An arginine on the target reached both helices of the starting binder, meeting acidic side chains and a leucine. The target was 2-amino-4-hydroxy-6-hydroxymethyldihydropteridine pyrophosphokinase from Corallincola, an enzyme of folate biosynthesis, and its partner was a 63-residue minibinder. Every structure and every effect on binding described here was predicted by computation, not measured.

Target sequence: MSSYYLCSIGSNIDPELHVEQVITELVTRFGRVTLSPFIYTDPVGIASQRRFLNALFWFNTAQPEGAVKAQFNALEKSHGRDRSDSERSVKDRTLDLDIIAVSATPQFEAPSESYLQPIVQSLFADQALPVGVEFAELNVAGLKLGNRATAVDLDPTTRHISISD

Starting binder: MKKMKKLNLPKPTREAMKKFVESQLKIVDEKKAKINKEGNNMEVYIDLMELAEFLDELLDMLD

Computed backbone of the complex, before any changes:
């Protein structure tokens, strides 16, 4: 009755702030979330000069895909509240959440884009990021993550957030 | 999510209420950021998430 969801996170407006918060919020909504490293990538095209912070994550839920998508939309809306920015372009995002694949098992058809392969390999093959890949150092609920694949969970009784590698 | 009904209020009143709600959202966002950085009182973070969702719905009704 449950499905596994492989998803992506992207942000290029205050990306550390938005990503740190959304990790906490995803764990609150869905329980245990398994995250790739968070890496900086160059913007696509000339409409934006802001670097993106990107990651992949997966989780298991009994909720149907439509309900998961609705919750992603609500999170994007919450993170998209306007703080006037005269240099913001149509490609700039405070938070972008997408469902990439849905599966009956924690095995997915991974993204094929070459710039994502370091985080795909880290998430699914337990490989360290290659030399030269710039990663974020994030503070999520007082815990440090971002440079390696990390599982995050919330104890529903104590409300304690924990991580494991 | 269901489409929210618009409030039938005079424009000056709608604009005043909108500015108040926006100021409250700013405070909520600042408090959420502080709690997440400190890593304590997660139940307060969750309450603030719910409050922010209500305030967003209210803004839609005032738009």

On the binder's first helix, Leu25 and Asp29 met that arginine, Arg81, while Lys32 paired with target Glu25 and Asn36 hydrogen-bonded to target Thr24 and nearby backbone. On the second helix, Met42, Tyr45, Ile46 and Met49 covered a patch including target Thr24, Glu25, Thr28 and Ile161. Farther along, Glu53, Asp56 and Asp60 formed salt bridges with target Arg29, Arg81 and Lys77, respectively. Each mutant was made from, and compared with, the best design so far, called the parent.

## Lys26→Asp

With Lys26→Asp in the first helix, the mutant performed about level with the parent in silico. The lysine had made no lasting contact, whereas the aspartate formed a salt bridge with target Arg83. An ion pair at the rim may barely repay the cost of displacing water. The swap was not kept.

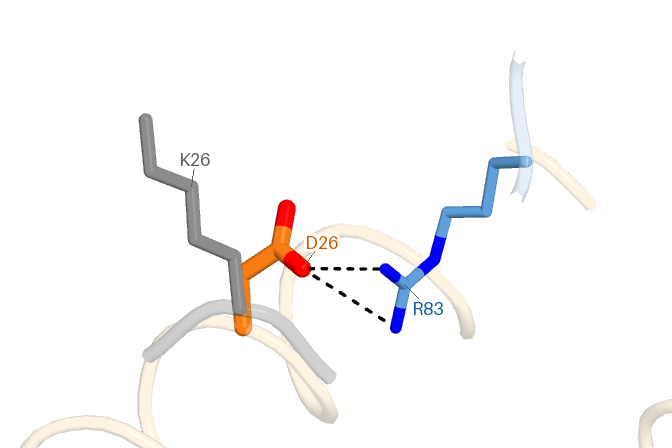
Lys26→Asp beside target Arg83, with the old side chain in gray, the new one in orange and the target residue in blue. In every panel, a dashed line is a polar contact in that particular model; the text follows the consensus of the predictions, so the two can differ.

## Met49→Phe

The second-helix swap Met49→Phe outperformed the parent in silico and was carried forward. Methionine had rested against target Glu25 and Thr28, and phenylalanine extended that contact to Arg29 and Leu75. The broad, rigid ring probably covered the leucine and the nonpolar parts of its neighbors more fully. Elsewhere, binder Asp47 gained a salt bridge to target Arg159 and Tyr45 reached target Gln21, while binder Asn36 and Ile46 gave up some contact.

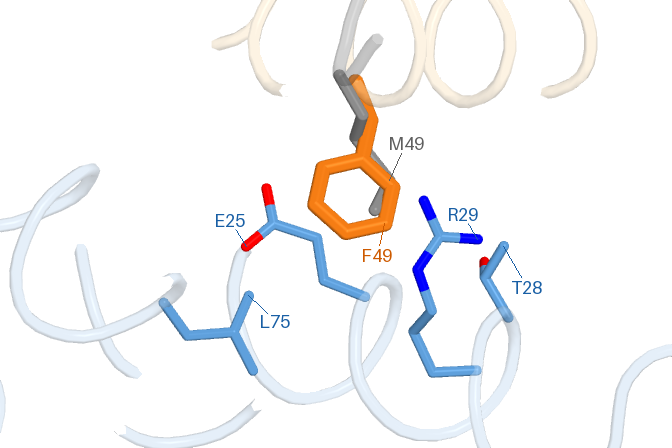
Met49→Phe among target Glu25, Thr28, Arg29 and Leu75.

## Lys32→Met

Lys32→Met, in the first helix, underperformed the parent by a wide margin in silico. The salt bridge to target Glu25 gave way to glancing contact with Glu25 and Gln21, and binder Phe49 slipped off target Thr28. Methionine is nearly as long as lysine but neutral, so the positive charge was probably what mattered.

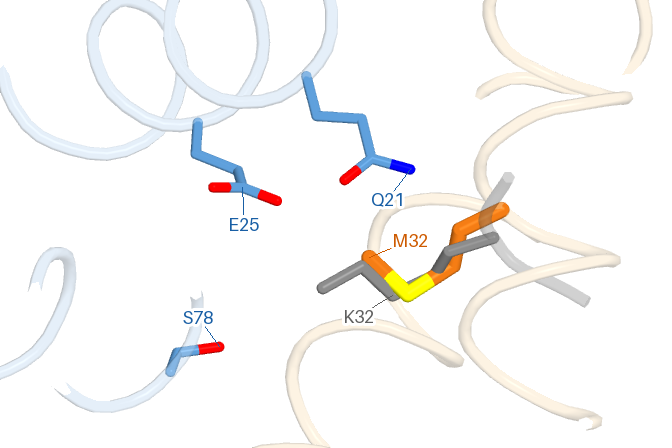
Lys32→Met near target Gln21, Glu25 and Ser78.

## Ala33→Tyr and Phe49→Asn

A mutant combining Ala33→Tyr in the first helix with Phe49→Asn in the second underperformed in silico. Tyrosine settled against target Leu17 and Gln21, which alanine had only grazed. Asparagine, however, lost target Arg29 and Leu75 and scarcely reached Glu25 and Thr28, and binder Tyr45 lost its hydrogen bond to target Glu25. Removing the ring at position 49 was a plausible cause, although neither swap was tested alone.

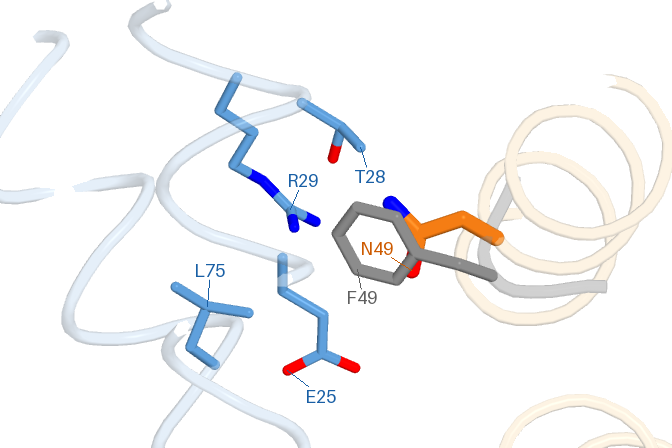
Phe49→Asn with target Glu25, Thr28, Arg29 and Leu75.

## Ala52→Ile and Glu53→Phe

Together, the adjacent second-helix swaps Ala52→Ile and Glu53→Phe underperformed the parent in silico. Isoleucine added bulk but merely brushed target Ser78 and Arg81. Phenylalanine exchanged the salt bridge with target Arg29 for nonpolar contact with Ala74 and Leu75. The added hydrophobic surface brought no net benefit, and the contacts did not reveal which swap was responsible.

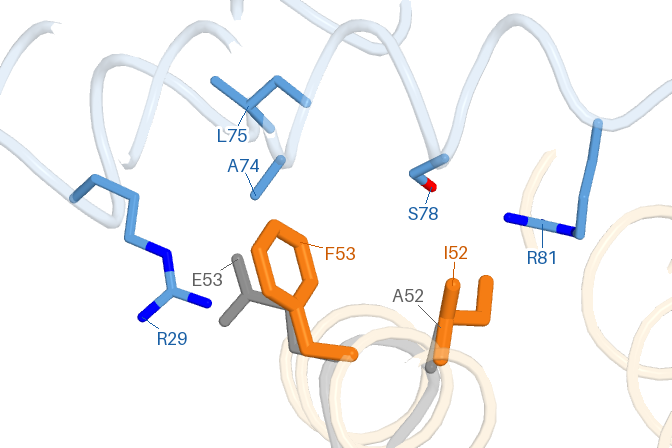
Ala52→Ile and Glu53→Phe opposite target Arg29, Ala74, Leu75, Ser78 and Arg81.

## Gly39→Leu and Tyr45→Arg

Gly39→Leu in the binder's loop, paired with Tyr45→Arg in the second helix, underperformed severely in silico. No reliable arrangement of the complex emerged, so the new contacts were unknown. In the parent, Tyr45 had lain across target Gln21, Thr24 and Glu25 and hydrogen-bonded to the last, while Gly39 skimmed target Ala141 and Gly142. Losing either the aromatic platform or the flexibility of glycine could have upset the fit.

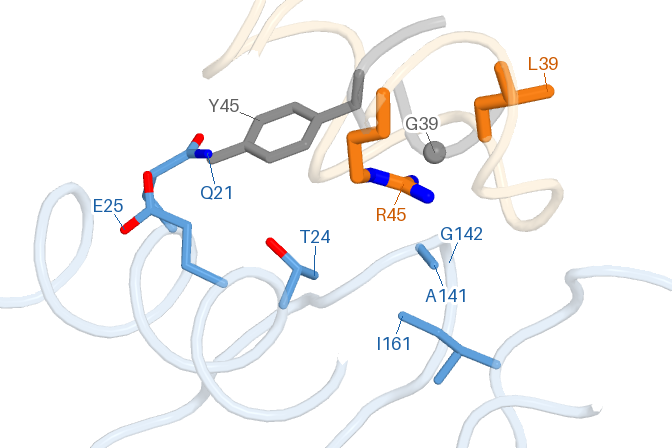
Gly39→Leu and Tyr45→Arg with target Gln21, Thr24, Glu25, Ala141, Gly142 and Ile161.

## Ala33→Leu and Glu43→Leu

When Ala33→Leu and Glu43→Leu placed a leucine on each helix, the mutant underperformed in silico. Both turned faint contacts into closer ones, Leu33 with target Leu17 and Leu43 with target Arg159. Those contacts did not explain the decline, though removing an acid near an arginine may have contributed.

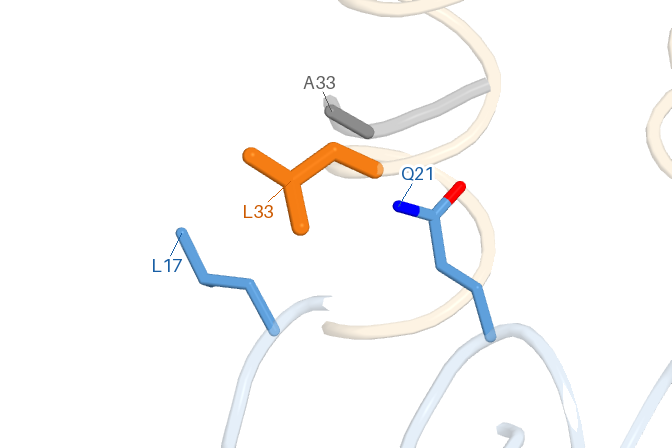
Ala33→Leu beside target Leu17 and Gln21.

## Lys37→Asp and Ile46→Val

The mutant bearing Lys37→Asp in the first helix and Ile46→Val in the second greatly underperformed in silico. Aspartate hydrogen-bonded to target Asn139, which lysine had hardly reached. Valine kept target Arg159 but traded Leu154 for Thr28, and binder Tyr45 lost target Gln21. Poorer nonpolar coverage or a charge reversal near target Glu20 might have outweighed the new hydrogen bonding, but the effects could not be separated.

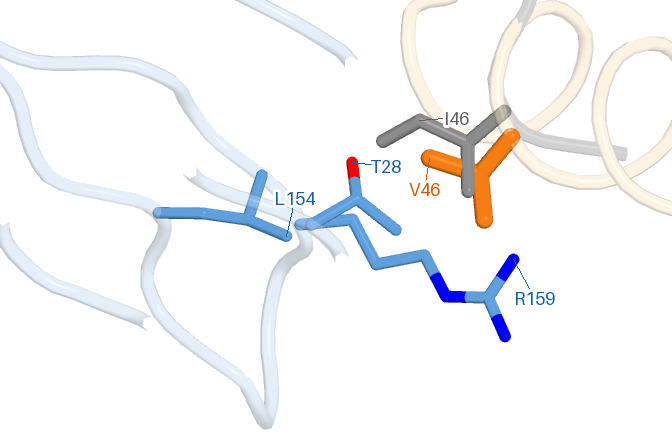
Ile46→Val among target Thr28, Leu154 and Arg159.

## Leu25→Glu and Glu50→Arg

In silico, first-helix Leu25→Glu combined with second-helix Glu50→Arg underperformed the parent. The new glutamate lay against target Arg81, as leucine had, and added a salt bridge to it. At binder position 50, a marginal contact with target Arg29 became an equally marginal one with Thr28. Whatever the extra ion pair offered, it did not carry the combination.

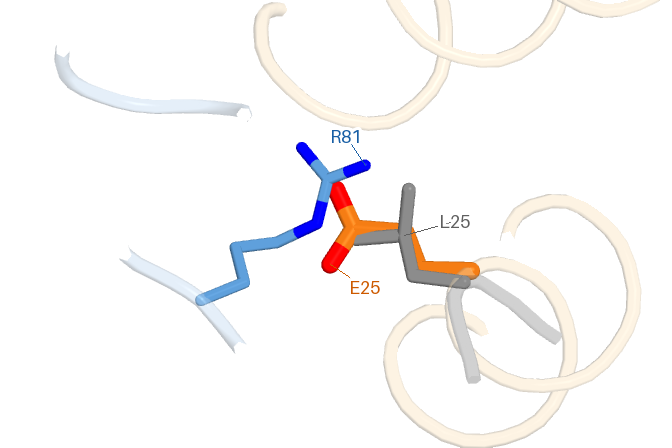
Leu25→Glu next to target Arg81.

## Glu50→Arg

Made alone, Glu50→Arg also underperformed in silico. The arginine again only grazed target Thr28, and it put a positive charge where an acid had sat near target Arg29, suggesting an electrostatic penalty. This swap could therefore account for the preceding result, leaving the effect of Leu25→Glu unsettled.

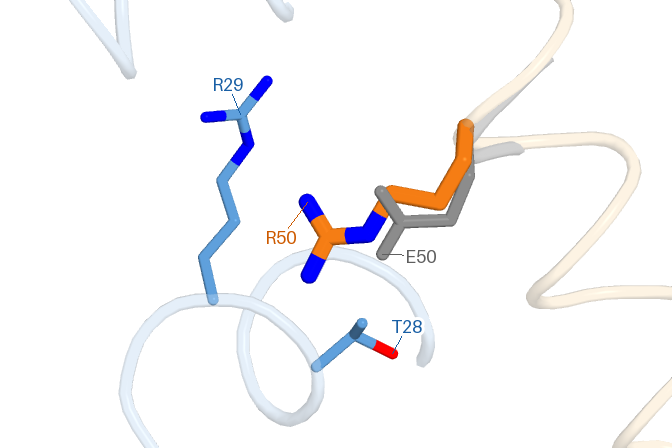
Glu50→Arg near target Thr28 and Arg29.

## Glu22→Asp and Asn36→His

The first-helix pair Glu22→Asp and Asn36→His outperformed the parent by a large margin in silico, and both joined Phe49 in the new parent. Binder position 22 had no stable contact before or after. Asn36, which in the outgoing parent simply leaned on target Gln21, gave way to a histidine that nestled against target Glu20, Gln21 and Val140 and hydrogen-bonded to Thr24 and the Glu20 backbone. Binder Met42 also gained contact with target Thr24 and Ile161.

An imidazole offers a flat face together with hydrogen-bonding nitrogens, which plausibly suited this partly polar spot. Histidine was thus the likelier contributor, though it was never tested without Asp22.

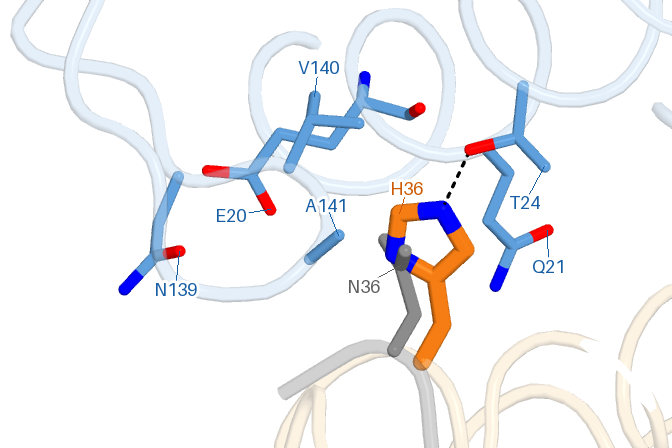
Asn36→His amid target Glu20, Gln21, Thr24, Asn139, Val140 and Ala141.

## Gly39→Leu and Asp56→Tyr

Against the new parent, Gly39→Leu in the loop plus Asp56→Tyr in the second helix underperformed heavily in silico. Leucine pressed against target Ala141 and Gly142, which glycine had only skirted. Tyrosine lay on target Lys77 and Ser78 but gave up the salt bridge to Arg81, and binder Met42 lost target Thr24. The missing ion pair and a more crowded loop were both possible causes.

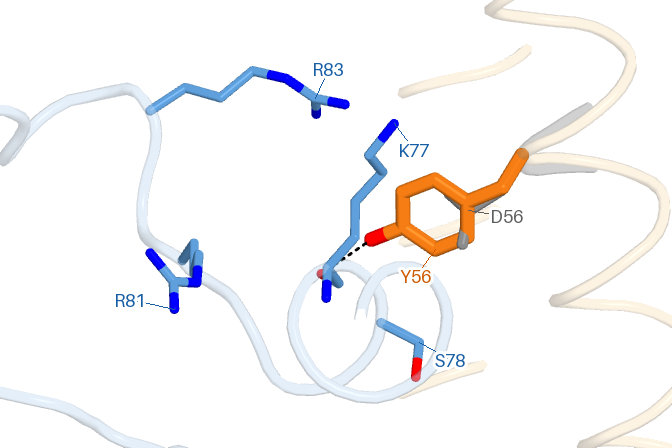
Asp56→Tyr with target Lys77, Ser78, Arg81 and Arg83.

## Glu53→Met

Glu53→Met, in the second helix, roughly matched the parent in silico and was not adopted. Contact with target Ala74 and Leu75 replaced the salt bridge to Arg29. Binder His36 shifted too, hydrogen-bonding to the side chain of target Glu20 instead of its backbone and releasing Thr24 and Val140. The bridge seemed replaceable, perhaps because binder Glu50 also paired with target Arg29 in this parent.

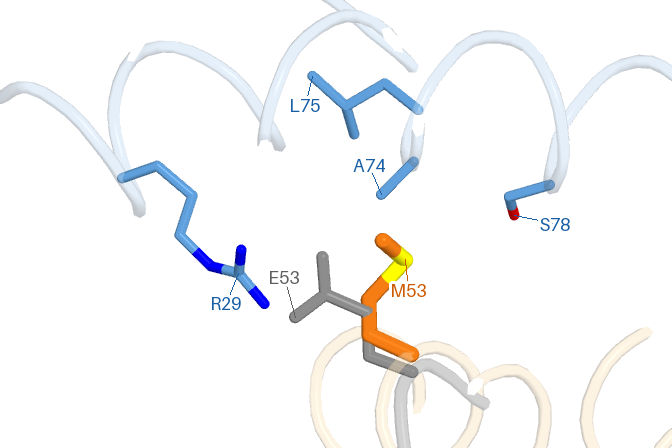
Glu53→Met facing target Arg29, Ala74, Leu75 and Ser78.

## Glu43→Ser and Glu53→Leu

The second-helix swaps Glu43→Ser and Glu53→Leu left performance essentially unchanged in silico, and the parent stood. Serine preserved the contact with target Arg159 and added hydrogen bonds to it. Leucine met target Ala74 in place of the Arg29 bridge, and binder His36 shifted as in the preceding mutant. Gains and losses may have cancelled, or each may have been small.

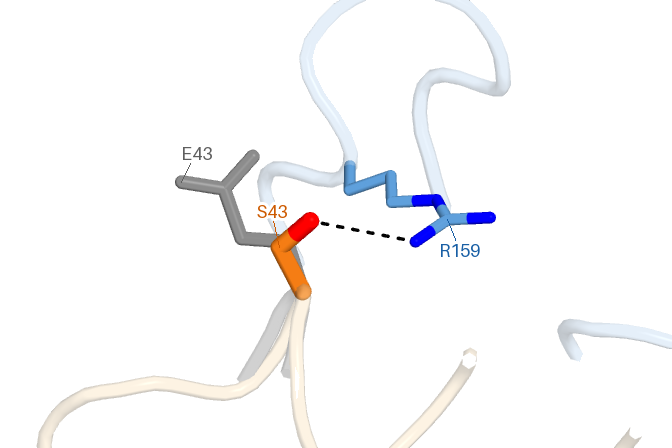
Glu43→Ser beside target Arg159.

## His36→Phe and Phe49→Met

Combining His36→Phe with the reversion Phe49→Met gave a mutant that underperformed sharply in silico. Phe36 touched target Leu17, Glu20 and Gln21, but its ring could not supply histidine's hydrogen bonds. Met49 fell short of target Arg29 and Leu75, and binder Lys32 and Glu50 lost their salt bridges. Methionine had already fared worse than phenylalanine at position 49, so the decline could not be assigned to position 36 alone.

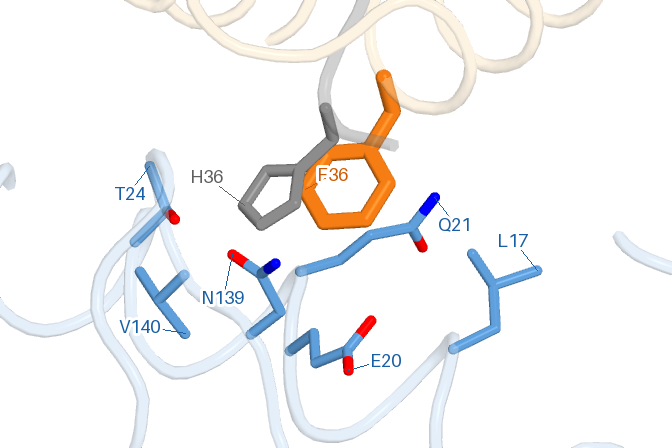
His36→Phe among target Leu17, Glu20, Gln21, Thr24, Asn139 and Val140.

## Asp56→Leu

With only Asp56→Leu in the second helix, the design greatly underperformed the parent in silico. Leucine rested on target Ser78 and Arg81 but could not pair with the arginine's charge. Farther away, binder Met42 lost target Thr24 and Ile161, and Phe49 lost target Thr28. The salt bridge probably helped seat the whole helix, a reading consistent with the earlier tyrosine mutant.

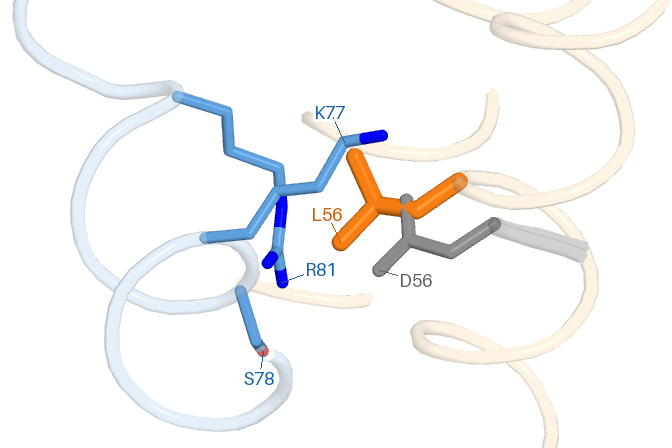
Asp56→Leu near target Lys77, Ser78 and Arg81.

## Leu25→Trp and Lys32→Tyr

Leu25→Trp and Lys32→Tyr, both in the first helix, underperformed drastically in silico. The binder could not be placed on the target with any certainty. In the parent, Leu25 had leaned on target Arg81 and Lys32 had paired with target Glu25. Losing the lysine had been costly before, and the bulk of tryptophan may have added a penalty.

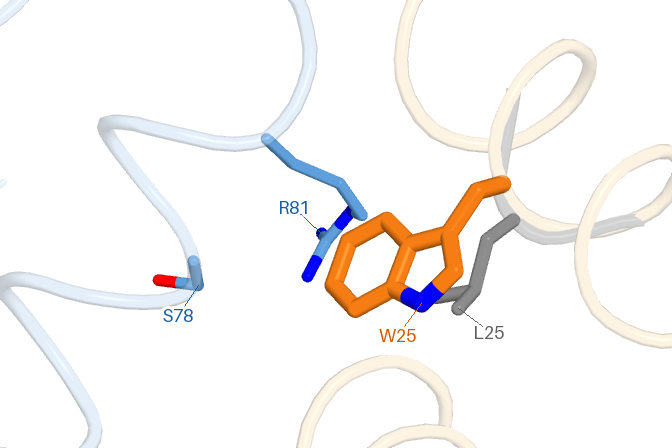
Leu25→Trp, laid onto the parent's pose, with target Ser78 and Arg81.

## Glu43→Thr

The second-helix mutant Glu43→Thr underperformed in silico. Threonine stayed against target Arg159 and added a backbone hydrogen bond to it, while binder Glu50 lost its salt bridge with target Arg29. The local contacts did not explain why threonine fared worse than the serine-containing mutant, although its branched side chain may have sat less comfortably in the helix.

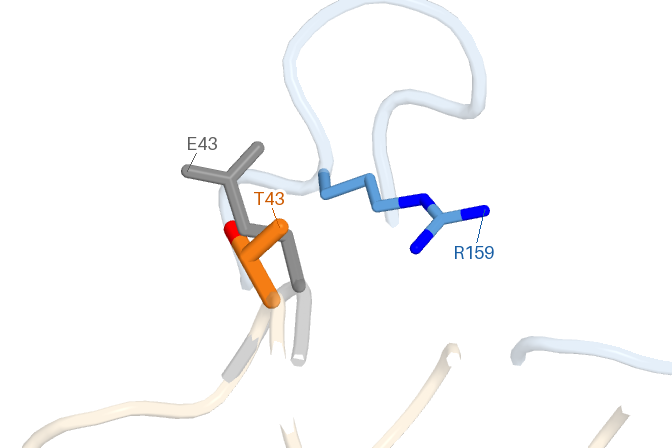
Glu43→Thr next to target Arg159.

## What the target favored

The best design carried Glu22→Asp, Asn36→His and Met49→Phe, and it far outperformed the starting binder in silico, with a confidently predicted interface.

Final binder: MKKMKKLNLPKPTREAMKKFVDSQLKIVDEKKAKIHKEGNNMEVYIDLFELAEFLDELLDMLD

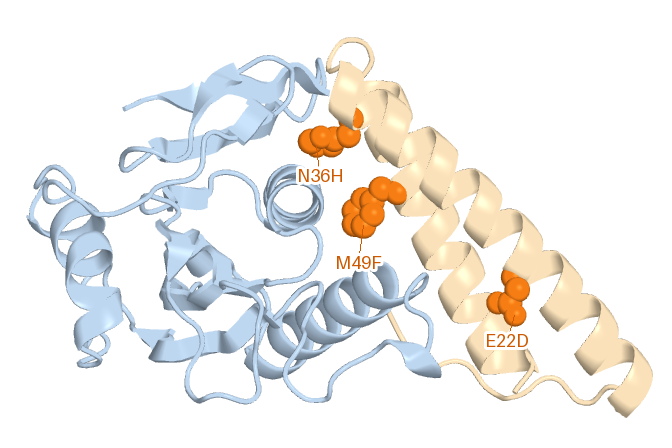
The whole final complex, with the target in pale blue, the binder in pale orange and the side chains that differ from the start as orange spheres.

The predictions favored rings along the target helix running from Glu20 to Arg29. Binder position 49 did best with phenylalanine, which also reached target Leu75. Position 36 appeared to suit a ring able to hydrogen-bond, although histidine's advantage was seen only alongside Asp22. Binder Tyr45, Met42 and Ile46 completed this surface, with their individual contributions untested.

Around that core, the predictions favored complementary charges, most clearly lysine at binder position 32 for target Glu25 and aspartate at 56 for target Arg81. Glutamate was preferable to arginine at binder position 50, whereas 53 tolerated methionine or, alongside Ser43, leucine. Binder Asp29, Asp47 and Asp60 also formed salt bridges but were never varied.

The computed results argued against making binder position 32 or 56 hydrophobic, shrinking 49, or placing threonine at 43. Paired swaps also counseled caution about enlarging Ala33 or Gly39 and replacing Lys37, Tyr45 or Ile46. Extra contacts at the rim generally brought no predicted gain, and the favored designs filled the center more fully while keeping the Lys32 and Asp56 ion pairs intact.